# Changing a minibinder against a rubrerythrin domain

An exposed phenylalanine sits amid the helical face of this target, a rubrerythrin diiron-binding domain-containing protein from Bacillaceae. A tyrosine and several aliphatic side chains surround it, and a loop rich in proline and charged residues lies alongside. The binder was a 67-residue minibinder.

Target sequence: MYYYYSRNQQQAVDELIKQMKGAIDGEYSAVKCYEKLARMAPNDQERERILEIRNDEIKHFTELVKLYSGIFGRDPKPELIEECPDEYELGLEAAIIDEQNTVDKYLTIADHAANTAVKQFFTRAAKDEQNHAVWFLYLWIKNK

Starting binder: SIEEAIVEELEEQMAEIRAQIDALEAINEAAGEDLKETNIAIFELYLKKYDLGFLADQYEEIIRRRQ

Predicted complex (target, then binder):
Amino acid sequence: MYYYYSRNQQQAVDELIKQMKGAIDGEYSAVKCYEKLARMAPNDQERERILEIRNDEIKHFTELVKLYSGIFGRDPKPELIEECPDEYELGLEAAIIDEQNTVDKYLTIADHAANTAVKQFFTRAAKDEQNHAVWFLYLWIKNK
Amino acid sequence: SIEEAIVEELEEQMAEIRAQIDALEAINEAAGEDLKETNIAIFELYLKKYDLGFLADQYEEIIRRRQ
């Protein structure tokens, strides 16, 4: 009878729940935003690139919700947390910024994660988000 | 109660959706890759499941307030 579950252990679990829920909401928002952005693309090549990025965000979403439910024993409720610009160039610019911010967020989560599957997911996802930011920057440059 | 019966039905539908998701994930596993159409279908099934879960939570709140 020598072990207590501390308030700090419960606070760490609560923090991970918030971090993973925030990531799920971000991925869901990205899927919907990039669908909208693809509809505004000026040609098929840009549209198909954006849809490939959207497909990566779908994979992130489905892996995250599975991981969340497996760890916490309950389902998340994904929420849209961002407005997506109604103009293509502004949408590309917002996407660059959002992808870059997400790289830092995901690496921070990975750095502090004790769960190996969580650490591996956010490490890999951060690399994908960096690649997406580069593609969005390229598209943004082409449309100047 | 009718509310309890509704919750049970919603949970059964969510379990059926989970089974559909599992079947689609097995297709990806057998293919050795994540197929685009399969992933889109999985995504839409998760969204449907979560909508049913949200509705079930609303009825559970009604039940809790009666007790």

All structures and binding effects here were computed, and only experiments could confirm them.

That phenylalanine is target F61. In the starting model, the binder's second helix lay across it, reaching from target N55 to the loop at target D75 to P78. Each trial changed the best design so far, called the reference, and was compared with it. All changes were in the binder.

## Trial 1: F43Y

Binder F43, in the second helix, rested against target Y28, V31, I58 and F61. Adding a hydroxyl to its ring left the ranking essentially unchanged, and the reference stayed. The tyrosine kept target V31, I58 and F61 but lost Y28, while binder Y50 picked up F61. Preserving most of the nonpolar contact was apparently enough here.

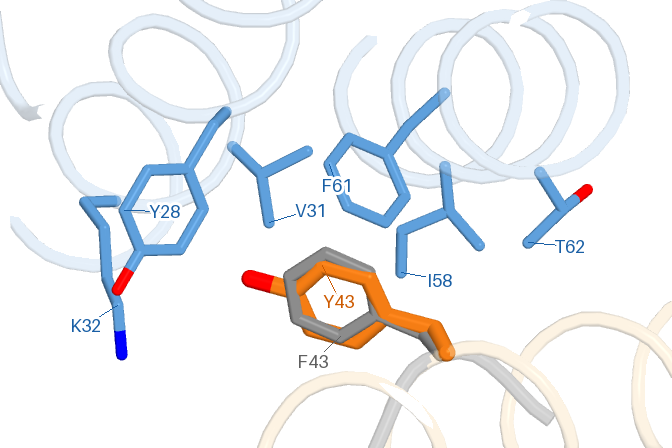
F43Y beside target Y28, V31, I58 and F61, with the old side chain gray, the new one orange and target residues blue. These views use one predicted model apiece and draw its polar contacts as dashes; the text counts only contacts that most of the models share.

## Trial 2: F54Q

Farther along that helix, binder F54 leaned on target K77. Glutamine in its place was predicted to weaken binding and was dropped. The complex could not be modelled with confidence, leaving no new contacts to read. A ring may cover the hydrocarbon stem of a lysine better than a flexible amide can.

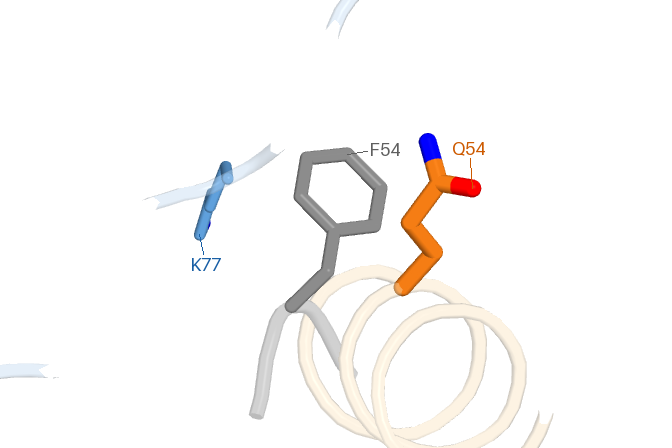
F54Q with target K77.

## Trial 3: I42S

Binder I42, also in the second helix, only grazed target T62. The serine variant ranked worse and was set aside. Its placement on the target was uncertain, and so marginal a contact does not explain the result. Isoleucine might have been supporting the binder's own fold.

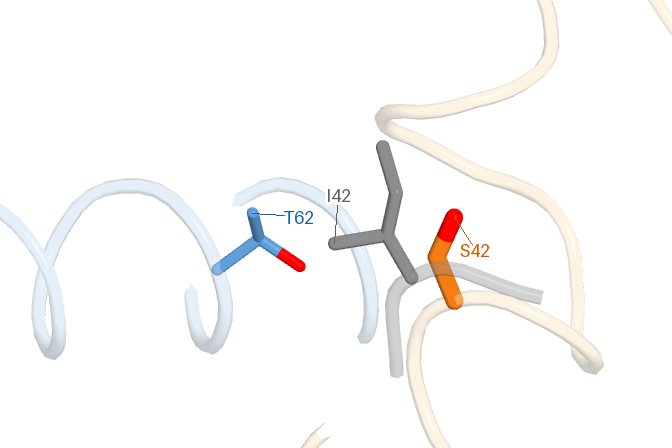
I42S with target T62.

## Trial 4: F43M

This change swapped the ring of binder F43, seated among target Y28, V31, I58 and F61, for a flexible nonpolar chain. Predicted binding stayed about level, so phenylalanine remained. Methionine reached all of those residues except Y28. At the target loop, binder Y50 traded P78 for K77, which binder F54 released. The patch seemed to accept nonpolar bulk without requiring a ring.

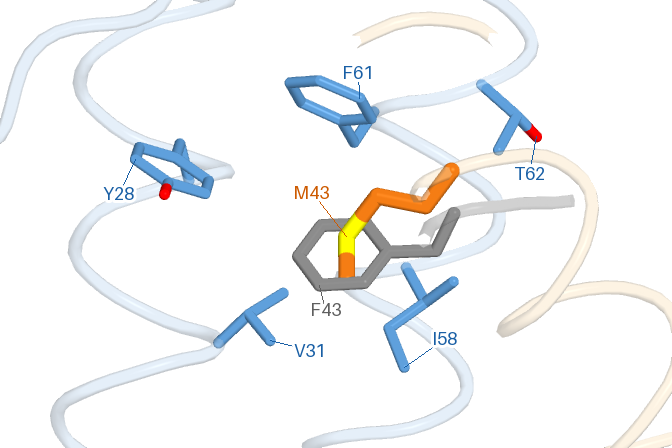
F43M among target Y28, V31, I58 and F61.

## Trial 5: Y46R

Binder Y46 lay on target T62 and V65, a helical turn beyond position 43. Arginine there was inferior by the score and was discarded. No reliable binding arrangement emerged. A positive charge plausibly fitted poorly on this uncharged surface, especially with target K66 nearby.

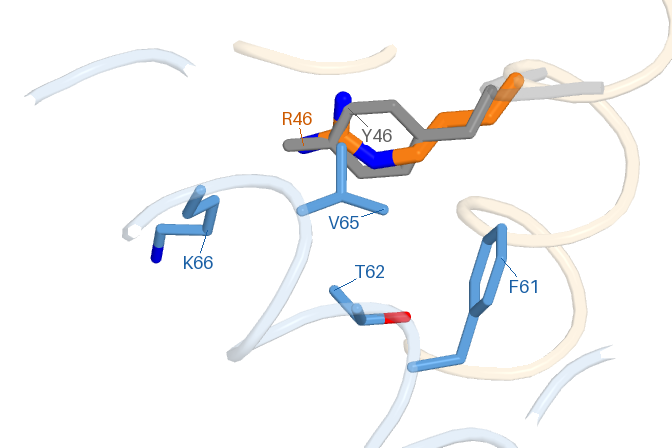
Y46R near target F61, T62, V65 and K66.

## Trial 6: K36M

Near the start of the second helix, binder K36 touched target N55. Replacing it with methionine was predicted to improve binding greatly, and this design became the reference.

M36 kept target N55 and spread onto L51 and E52. Elsewhere, binder N39 gained a hydrogen bond to target N55, binder I40 met target R54, and binder F43 reached target K32. Methionine has much of lysine's length without a charge that needs water, which probably let it settle against the leucine and bring this end of the helix into place.

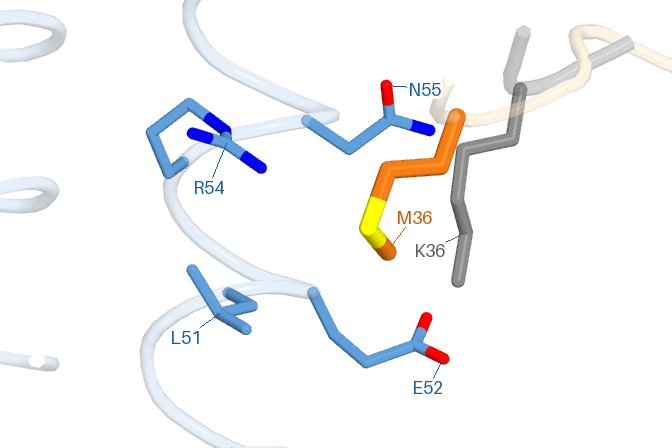
K36M with target L51, E52, R54 and N55.

## Trial 7: L47K

In the new reference, binder L47 contacted target Y28 and P78. The lysine variant was predicted to bind more weakly and was not kept. It held Y28 but lost P78. Binder M36 also left target L51, and binder Y50 exchanged target V65 and D75 for F61. A new salt bridge from binder R18 to target D75 came with a like-charge approach between binder D34 and target E63. Putting a charge between two rings probably unsettled the packing.

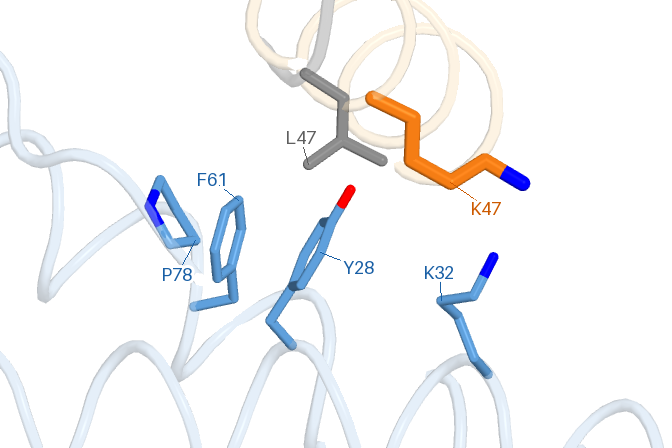
L47K with target Y28, K32, F61 and P78.

## Trial 8: N39Q

Binder N39 hydrogen-bonded to target N55 and lay against I58. Lengthening it by one methylene, to glutamine, was predicted to impair binding severely, so asparagine stayed.

Q39 bonded to target T62 instead, and the binder shifted. Binder M36, I40 and F43 lost target L51, R54 and K32, respectively, and binder D34 again approached the like charge of target E63. The amide's reach evidently mattered: the longer side chain found another partner, seemingly at the expense of its neighbors.

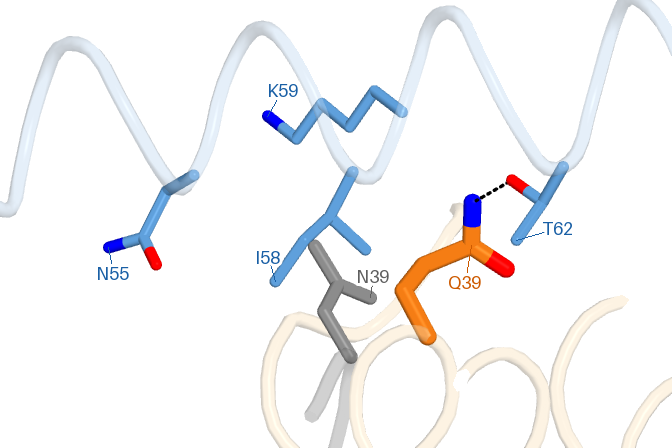
N39Q with target N55, I58, K59 and T62.

## Trial 9: D51N

Binder D51, in the second helix, formed a salt bridge with target K77. Asparagine, similar in shape but neutral, ranked far worse and was rejected. It made no lasting target contact, and binder M36 and F43 lost target L51 and K32. With shape so little altered, the missing charge is the likeliest cause.

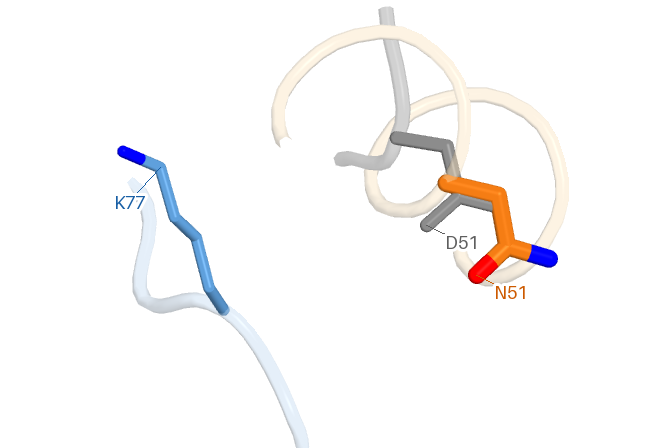
D51N with target K77.

## Trial 10: Y46I and Y50I

Both tyrosines became isoleucine. Binder Y46 had covered target T62 and V65, while binder Y50 had touched target V65, D75, P76 and P78. The pair was far superior by the score and was carried into a new reference.

I46 now lay on target F61 and T62, and I50 on target D75, K77 and P78. Binder L47 gained target F61, and binder F54 gained target P76. Smaller, branched side chains may have let the helix sit more snugly around F61. Neither change was tested alone, so the credit belongs to the pair.

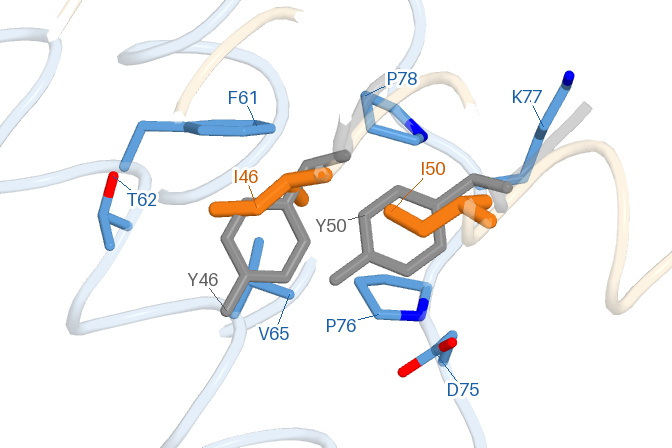
Y46I and Y50I with target F61, T62, V65 and D75 to P78.

## Trial 11: I46Q

Glutamine replaced binder I46, which sat against target F61 and T62. This was predicted to weaken binding sharply, and isoleucine was retained. Q46 touched target T62 and V65 but not F61. Binder D34 lost a backbone hydrogen bond to target N55, and binder N39 came off target I58. Together with the arginine result, this suggested that position 46 disfavored strongly polar side chains.

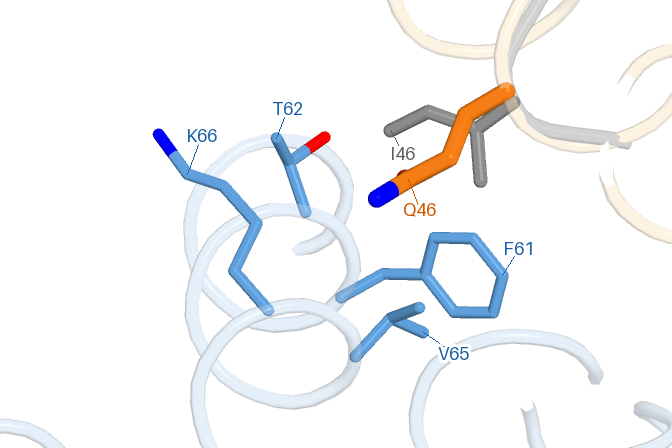
I46Q with target F61, T62, V65 and K66.

## Trial 12: E29A, G53S and F54Y

Binder E29, in the first helix, and G53, in the second, had no persistent target partners, whereas binder F54 rested on target P76 and K77. The design with all three changes was predicted to bind more tightly and took over as the reference.

A29 remained out of contact, and S53 just brushed target D75. Y54 left P76 but stayed on K77, adding hydrogen bonds to target R74 and the backbone of D75. Tyrosine offers a polar tip while keeping the ring that glutamine lacked. That is a plausible explanation, although the effects of the three changes could not be separated.

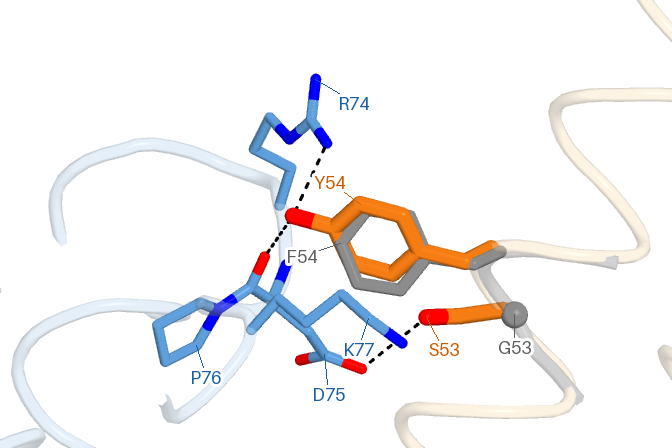
F54Y and G53S with target R74, D75, P76 and K77.

## Trial 13: F43Y

Tyrosine was tried again at binder F43, which still contacted target Y28, V31, I58 and F61. This time it ranked worse, and the reference stood. Y43 kept all those partners, but binder D34 lost its backbone bond to target N55, binder N39 lost target I58, and binder I40 lost target R54. The revised interface perhaps had less room for a hydroxyl that the starting design had tolerated.

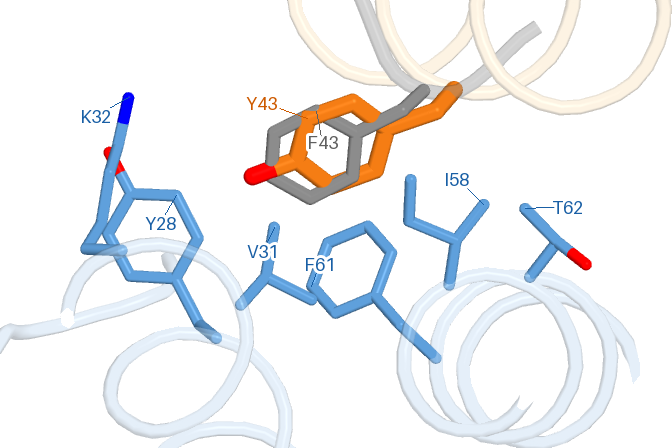
F43Y with target Y28, V31, K32, I58 and F61.

## Trial 14: I50L, D51N and S53R

These changes all faced the target loop, where binder I50 touched target D75 and P78, binder D51 paired with target K77, and binder S53 skimmed target D75. Together they were far inferior by the score, and none was kept.

L50 added target V65 and R53 lay against target D75, but N51 scarcely reached target K77. Binder D34 and N39 also lost contacts around target N55 and I58. The broken salt bridge is a strong suspect, given the earlier result for D51N alone, though the other changes may have contributed.

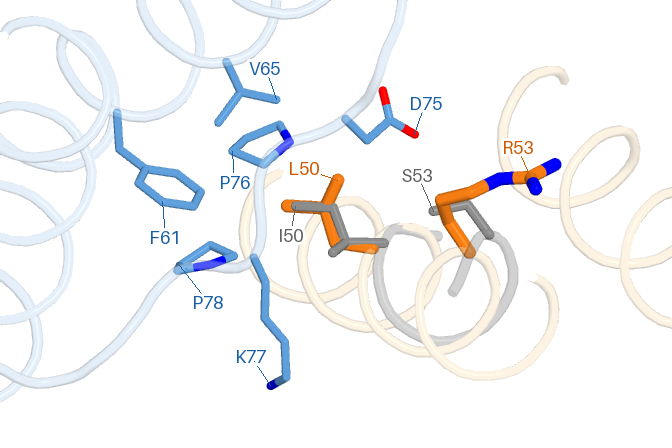
I50L and S53R with target F61, V65 and D75 to P78.

## Trial 15: E25Q, L47S and I50V

Binder E25, in the first helix, formed a salt bridge with target K66. Binder L47 lay on target Y28 and F61, and binder I50 on target D75 and P78. Changing all three was predicted to impair binding greatly, and the reference was unchanged.

Q25 lost the bridge and only grazed target T62. S47 lost target F61 and hardly met Y28, while V50 exchanged target P78 for K77. Losing either the charge pair or the nonpolar bulk could account for the result.

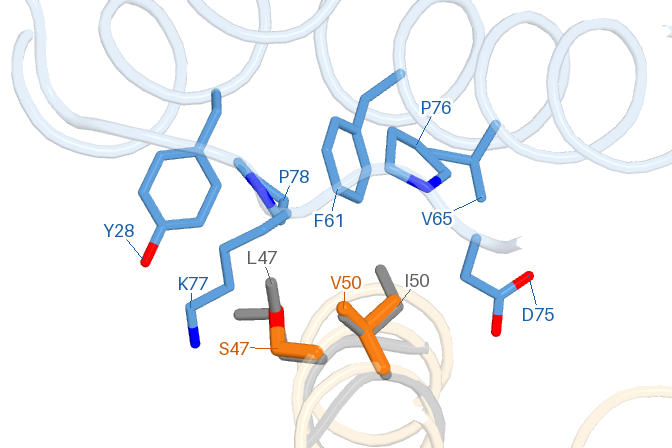
L47S and I50V with target Y28, F61, D75, K77 and P78.

## Trial 16: E25G, F43Y and D51T

Binder E25 and D51 were paired with target K66 and K77, with binder F43 seated on target Y28, V31, I58 and F61. The combined variant was predicted to bind much more weakly and was discarded.

Neither G25 nor T51 kept a stable target contact, although Y43 preserved its partners. Binder D34 and N39 lost contacts around target N55 and I58, with N39 gaining target K59. Removing both salt bridges probably hurt, but F43Y alone had already ranked below this reference.

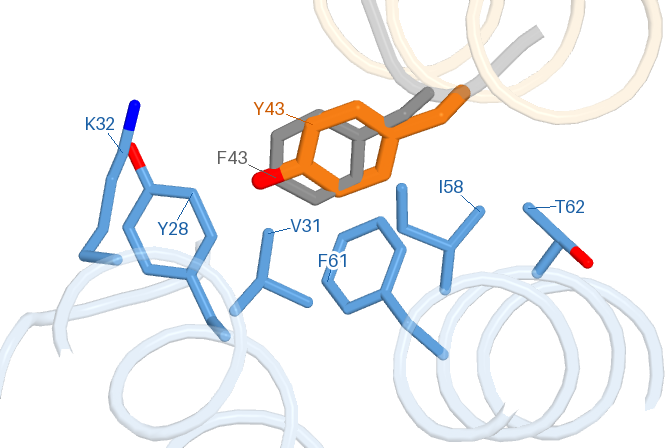
F43Y with target Y28, V31, I58, F61 and T62.

## The best design and what the target favors

The best design came from trial 12 and carried E29A, K36M, Y46I, Y50I, G53S and F54Y. It ranked far better than the start, and its interface was modelled with confidence.

Final binder: SIEEAIVEELEEQMAEIRAQIDALEAINAAAGEDLMETNIAIFELILKKIDLSYLADQYEEIIRRRQ

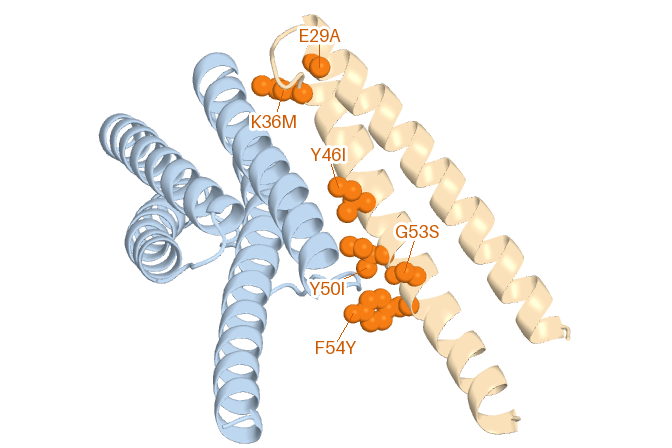
The final complex, with the target pale blue, the binder pale orange and side chains that differ from the start as orange spheres.

The predictions favored a nonpolar center: binder F43, I46 and L47 around target F61, extending to target Y28, V31 and I58, with binder I50 beside target P78. At one end, they favored methionine at binder 36 against target L51 and the short amide of binder N39 bonded to target N55. At the other, they favored aspartate at binder 51 opposite target K77 and a ring at binder 54, with tyrosine able to bond to the loop. Binder E25, D34 and K49 paired with target K66, K59 and D75, though none was tested alone.

The predictions argued against strongly polar side chains at binder 46, 47 and 54, serine at 42, a longer amide at 39, loss of the charge at 51 and, in the revised interface, a hydroxyl on the ring at 43.